# Side-chain changes in a minibinder against a helix-turn-helix protein

The target is a helix-turn-helix domain-containing protein from Alphaproteobacteria, and the sequence used may be a single domain of it. Its binding site combines nonpolar and acidic side chains on helices and loops.

Target sequence: MTEHVQIPLVQSIFTPSGEELVVISRAEYDELVAGMADLDDDAVAGRIIAESLAAIERGDDIALPEAVWNRLEARESPVRVLREFRSMTQKELAEAAGISQSYLSEIERGSREGTLSTIKAIAKALAVPLTVLTEDY

Starting minibinder, 65 residues: SSVLELFAAFVSEVLTTVDDPDEQERRVGEVVAELSERAAGDPEMVLILSRLMAKFREYIRRQAQ

This is the structural model for those sequences.
Amino acid sequence: MTEHVQIPLVQSIFTPSGEELVVISRAEYDELVAGMADLDDDAVAGRIIAESLAAIERGDDIALPEAVWNRLEARESPVRVLREFRSMTQKELAEAAGISQSYLSEIERGSREGTLSTIKAIAKALAVPLTVLTEDY
Amino acid sequence: SSVLELFAAFVSEVLTTVDDPDEQERRVGEVVAELSERAAGDPEMVLILSRLMAKFREYIRRQAQ
């Protein structure tokens, strides 16, 4: 029998085809099912998930790697974080957005806020939704 | 999908049974890490779980203010 350490106390088994099966006690399974039955239309977790998936499907949000979200939440400049994620130099992004490299550098440092028109141009050049650049992380 | 259903169930349990926002965030992070590892063969699902983690961190932090 193969046993894997899991969090929060869930064990995993792998099939010969490499599929991961989660092993939980009957009591844990019953508790999860009962918890799901207690959720109503206003359940917070379900609503956040549904809203997030819908926003991604609409193009109003974007799924990014966890390392990118970590940098955004550490309050690094969103423009810089996403520019580096897209493997672009400041010169390349500035040219694509139709602004000077010096202006882009000021925006990334936070010494200049940038107009809405400029931020929209940057978002387009980065191929990200505007909301990702303007969100308060 | 069954991954997102499991995620919803585990996170709902954390949010309803854990009072400390720092512990809520840690427990949700553990769920995301575990499900992301299990979904490693589906890169799109891993990215979705990462976005959801960021959303739940934001939610937990705002509720703690």

On the target, V44, A45, I48, I49 and L53 form a nonpolar helical strip. The site also includes the loop from D61 to P65, the helical residues E66, W69 and E73, and E135 and D136 near the chain's end. The binder meets this surface mainly through helix 3, with support from helix 1.

All structures, and all judgments of whether binding rises, falls or holds, are computed rather than measured. Each trial makes one change to the working design, meaning the best binder so far.

## Trial 1: E to K at position 58

Here E to K at position 58 is examined, and predicted binding is greatly enhanced. On binder helix 3, E58 sits close to the like-charged target E135. K58 instead forms a salt bridge with E135 and a hydrogen bond to the backbone of target D136. Binder R51, K55 and R57 also gain salt bridges to target E135, D61 and E66, respectively. Replacing repulsion with attraction probably explains the gain, and the change is carried forward.

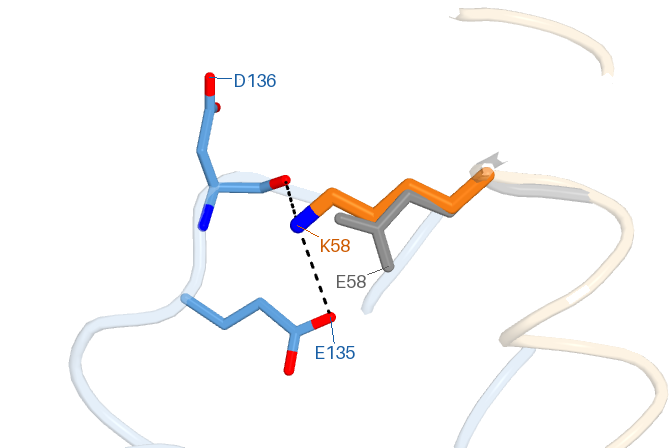
E to K at position 58, with the old side chain gray, the new one orange, and target E135 and D136 blue. Only one of the repeated predictions is pictured each time, with dashes for its possible hydrogen bonds; the text counts only contacts that most of the models share.

## Trial 2: M to H at position 53

The variant with M to H at position 53 is predicted to bind better than the working design. M53, on binder helix 3, only grazes target E66, whereas H53 rests against it and forms a hydrogen bond. Binder S50 gains a hydrogen bond to E66 too. A polar donor seems to suit this acidic neighbor better than methionine does. The change is kept.

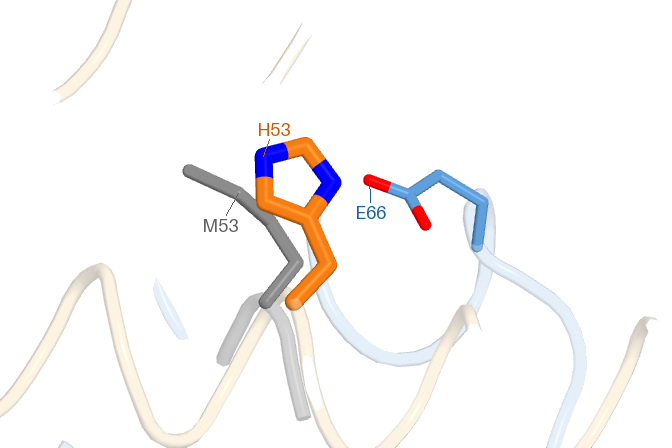
M to H at position 53, with target E66.

## Trial 3: T to A at position 16

Introduced into the working design, T to A at position 16 produces no net difference in predicted binding. Neither residue at this helix 1 position keeps a steady contact with the target, so there is probably little to lose. The binder retains T16.

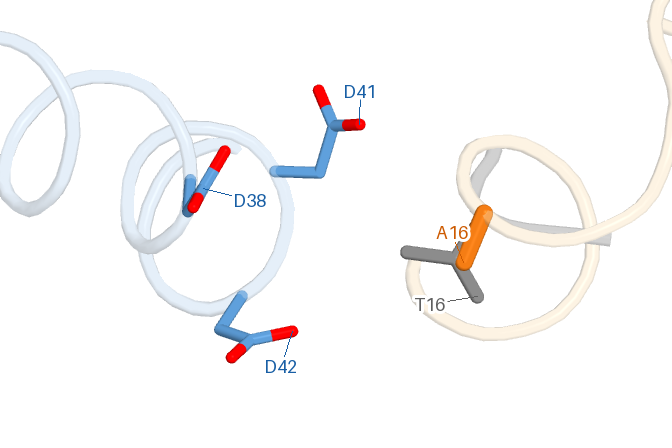
T to A at position 16, with target D38, D41 and D42.

## Trial 4: S to N at position 12

This trial examines S to N at position 12, and predicted binding is essentially unaffected. On binder helix 1, S12 brushes target D42 and A45, while N12 brushes target A43 and A45. The binder's pose shifts, but the contact remains marginal, and S12 stays.

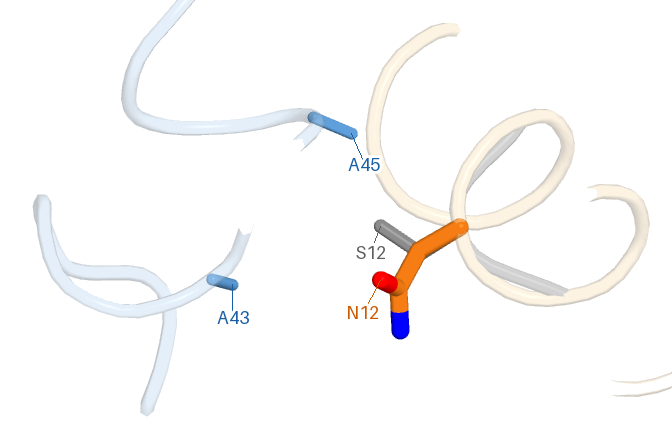
S to N at position 12, with target A43 and A45 and the old binder laid onto the new pose.

## Trial 5: Y to F at position 59

With Y to F at position 59, predicted binding is on par with the working design. Both rings reach from helix 3 to lie against target V44 and I48, suggesting that the tyrosine hydroxyl adds little. The binder keeps Y59.

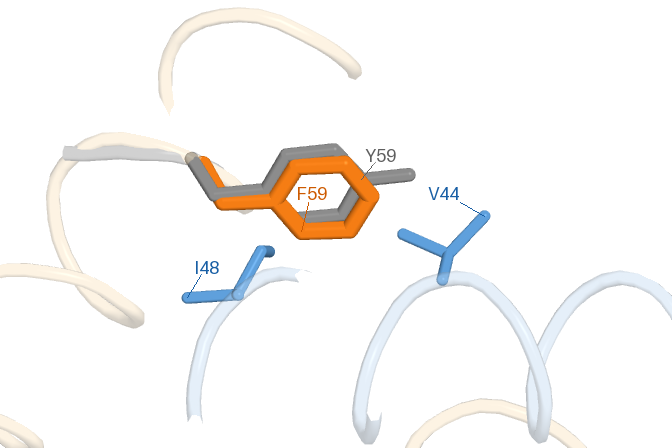
Y to F at position 59, with target V44 and I48.

## Trial 6: R to K at position 57

Changing R to K at position 57 brings no net gain or loss in modelled binding. R57, on binder helix 3, forms salt bridges with target E66 and E73 and leans on E73. K57 keeps only the E73 bridge, and binder R61 loses its own bridge to that residue. One charge pair may be enough here. R57 is retained.

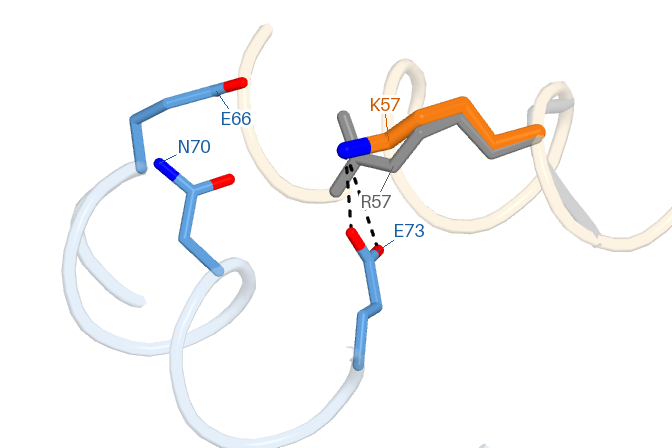
R to K at position 57, with target E66, N70 and E73 and the old binder overlaid on the new pose.

## Trial 7: L to Y at position 52

Here the change is L to Y at position 52, and predicted binding is diminished. L52, on binder helix 3, sits against target I49. Tyrosine keeps that contact and adds target S52, but binder L4 loses its packing against target L53. The larger ring may disturb the fit along the nonpolar strip. The binder keeps L52.

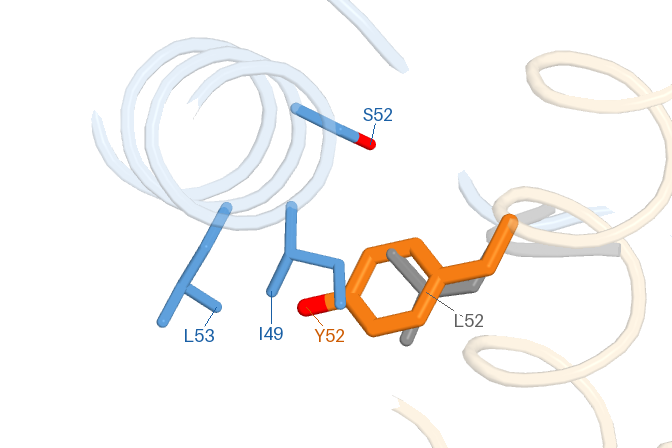
L to Y at position 52, with target I49, S52 and L53.

## Trial 8: A to M at position 8

The variant with A to M at position 8 is expected to bind about as well as the working design. On binder helix 1, A8 scarcely reaches target I49, while M8 packs against both G46 and I49 of the target. Added contact does not always bring an advantage, and A8 stays.

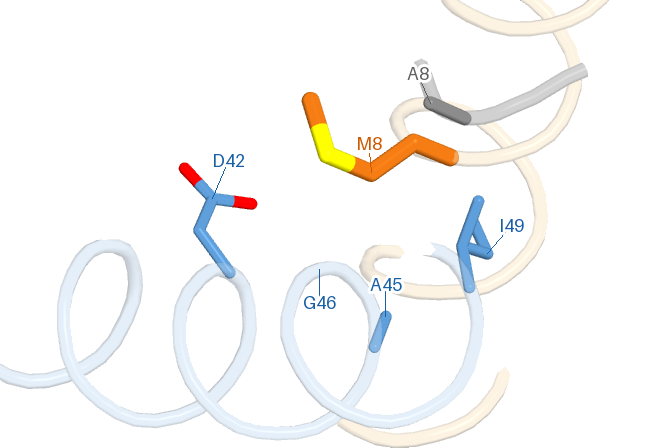
A to M at position 8, with target D42, A45, G46 and I49.

## Trial 9: R to L at position 51

Placed in the working design, R to L at position 51 leaves computed binding about level. R51, on binder helix 3, lies against target D61 and W69 and forms salt bridges with target D61 and E135. In a shifted pose, leucine contacts target I56 and W69. Nonpolar packing may offset the lost charge pairs. R51 is retained.

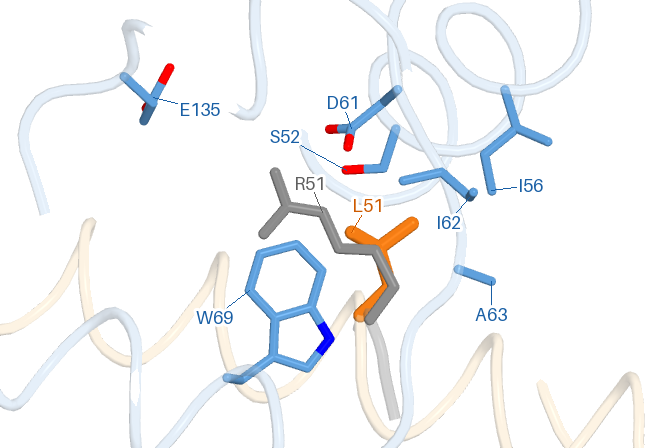
R to L at position 51, with target residues including I56, D61, W69 and E135.

## Trial 10: L to F at position 15

Here L to F at position 15 is tested, and predicted binding is much the same. L15, on binder helix 1, makes glancing contact with target A45. Phenylalanine settles against target D41 and A45, but covering more of this region appears to offer little. L15 stays.

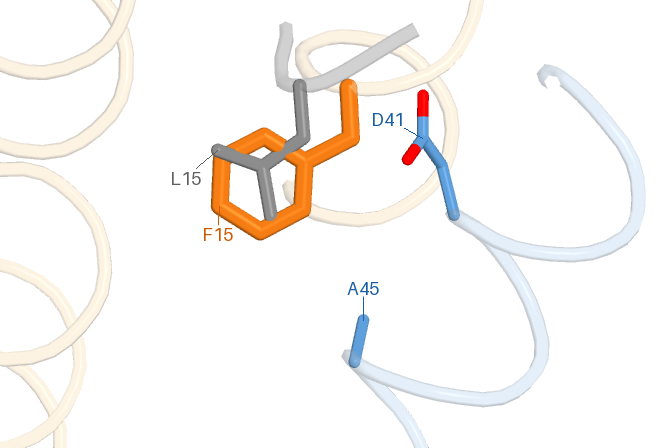
L to F at position 15, with target D41 and A45.

## Trial 11: L to E at position 52

The variant with L to E at position 52 is predicted to bind far worse than the working design. Glutamate trades leucine's packing against target I49 for a hydrogen bond to target S52, and the pose shifts. Binder K55 also gains a hydrogen bond to S52, but binder H53 loses its packing against target E66, as does binder F56 against target A45 and I48. The new bonds probably cannot repay the cost of placing a charge against a nonpolar surface. The change is dropped.

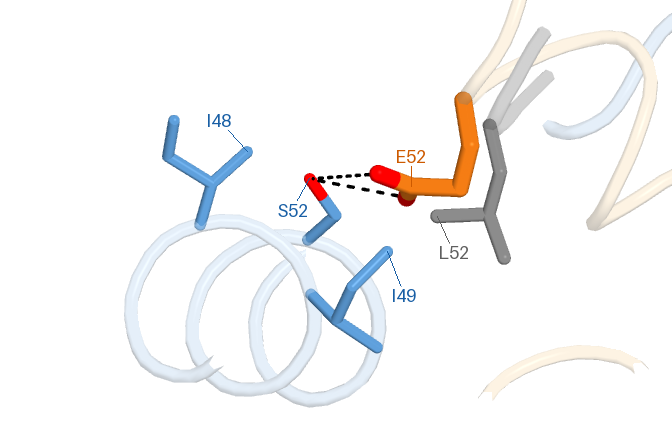
L to E at position 52, with target I48, I49 and S52.

## Trial 12: S to E at position 50

Introducing S to E at position 50 has no net effect on predicted binding. S50, on binder helix 3, touches and hydrogen-bonds to target E66. Glutamate packs against target P65 and E66 and bonds to the E66 backbone, while binder R51 gains contact with target A63. Its negative charge lies near that of E66, however, which may cancel these additions. S50 stays.

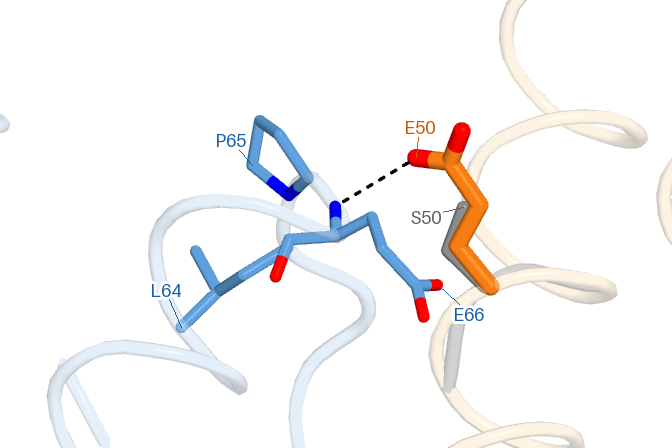
S to E at position 50, with target L64, P65 and E66 and the old binder laid onto the new pose.

## Trial 13: F to L at position 7

This trial examines F to L at position 7, and predicted binding is enhanced. Both side chains reach from helix 1 to target I49, but with leucine, binder V11 also packs against target A45. The smaller residue may let the helix settle more snugly, though the contacts at position 7 alone do not explain the gain. The change is carried forward.

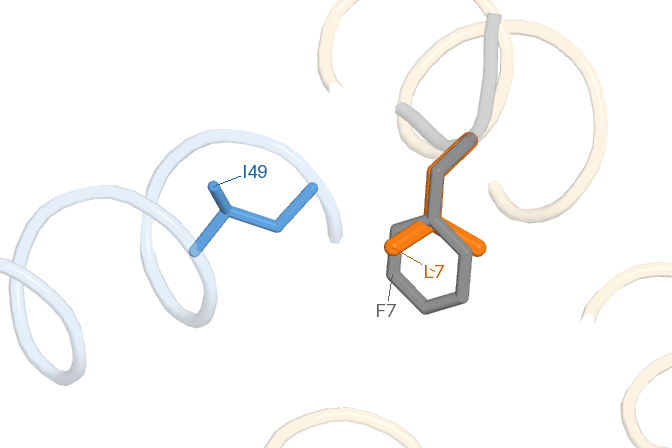
F to L at position 7, with target I49.

## Trial 14: L to G at position 52

With L to G at position 52, the binder is predicted to perform worse than the working design. Leucine's contact with target I49 disappears, glycine makes no lasting replacement, and the pose shifts. Lost nonpolar packing is the likely cause, and glycine's flexibility may also weaken helix 3. The binder keeps L52.

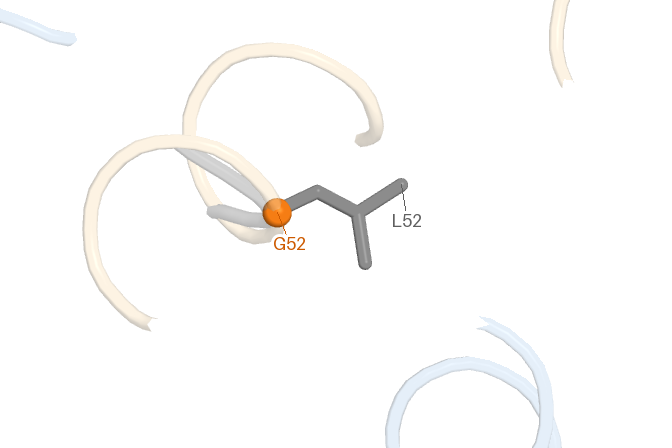
L to G at position 52, with the old binder overlaid on the new pose and no target residue near enough to draw.

## Trial 15: A to M at position 54

Introduced into the working design, A to M at position 54 produces a loss in predicted binding. A54, on binder helix 3, rests against target W69. Methionine additionally reaches target E73 and Y137, but binder H53 no longer packs against target E66. The longer side chain may crowd a closely fitting spot. A54 is retained.

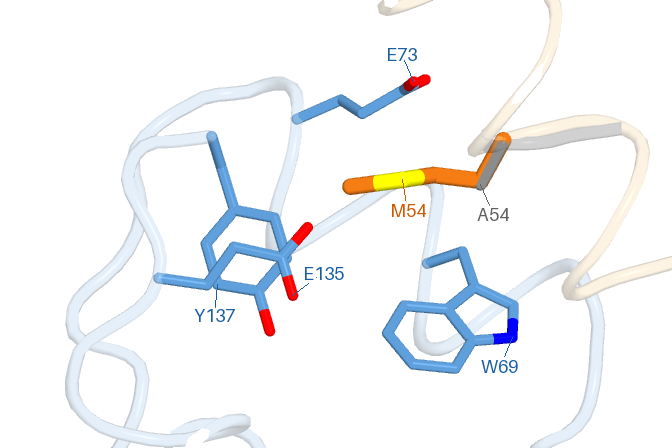
A to M at position 54, with target W69, E73, E135 and Y137 and the old binder laid onto the new pose.

## Trial 16: H to N at position 53

Here H to N at position 53 is examined, and modelled binding is essentially unaffected. Asparagine loses histidine's packing against target E66 but preserves the hydrogen bond. Together with trial 2, this suggests that the bond matters more than the ring. The binder keeps H53.

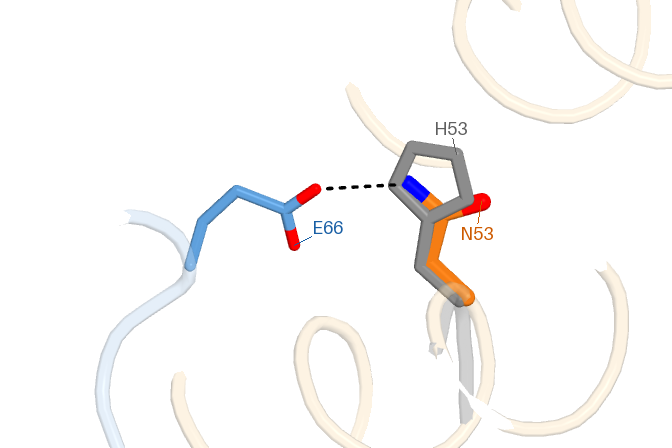
H to N at position 53, with target E66.

## Trial 17: K to R at position 55

The variant with K to R at position 55 is predicted to perform on par with the working design. Both helix 3 residues lie against target I48. Arginine adds salt bridges to target D61 and E135, and binder T16 gains contact with target D41. These contacts do not explain the level outcome. K55 stays.

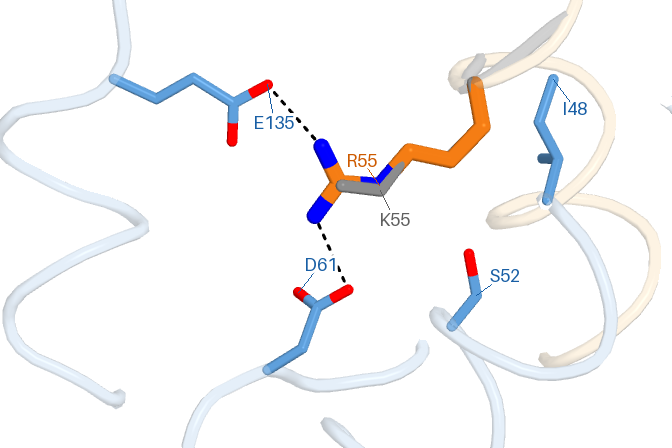
K to R at position 55, with target I48, S52, D61 and E135.

## Trial 18: Y to E at position 59

Changing Y to E at position 59 produces no net difference in predicted binding. Like tyrosine, glutamate contacts target V44 and I48, perhaps through its methylene groups while its charge stays in water. An aromatic ring appears optional here. Y59 is retained.

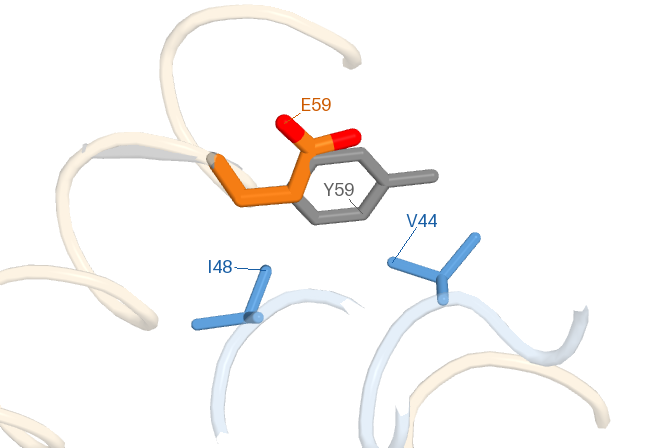
Y to E at position 59, with target V44 and I48 and the old binder overlaid on the new pose.

## The resulting design

The best design is that of trial 13, combining E to K at position 58, M to H at position 53 and F to L at position 7. It ranks far above the start in predicted binding, and its interface is modelled with confidence.

Final sequence: SSVLELLAAFVSEVLTTVDDPDEQERRVGEVVAELSERAAGDPEMVLILSRLHAKFRKYIRRQAQ

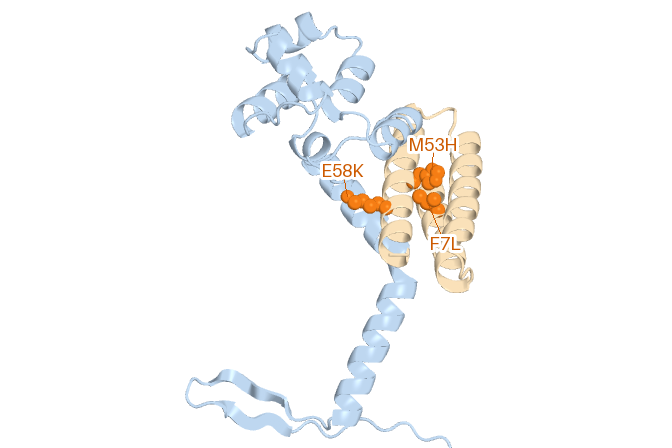
The whole final complex, with the target pale blue, the binder pale orange, and side chains that differ from the start as orange spheres.

## What this target wants from a binder

The predictions favor nonpolar packing along the target's helical strip. Binder L7, L52 and F56 gather around target I49, binder V11 meets target A45, and binder L4 and I48 cover target L53. Nearby, binder L47 lies along the target loop from A63 to P65. Of these positions, only 7 and 52 are tested, and both favor leucine: over phenylalanine at 7, and over tyrosine, glycine and especially glutamate at 52.

Opposite the target's acidic residues, the predictions favor positive charge or hydrogen bonding. Binder position 58 benefits greatly from lysine facing target E135, and position 53 suits histidine or asparagine facing target E66. At binder position 54, against target W69, small alanine is preferred to methionine.

Binder positions 50, 51, 55, 57 and 59 tolerate the alternatives tried, as do 8, 12, 15 and 16, so extra contacts alone are a poor guide. The predictions favor avoiding an acid at 58, bulk at 54, and a negative charge, large ring or missing side chain at 52.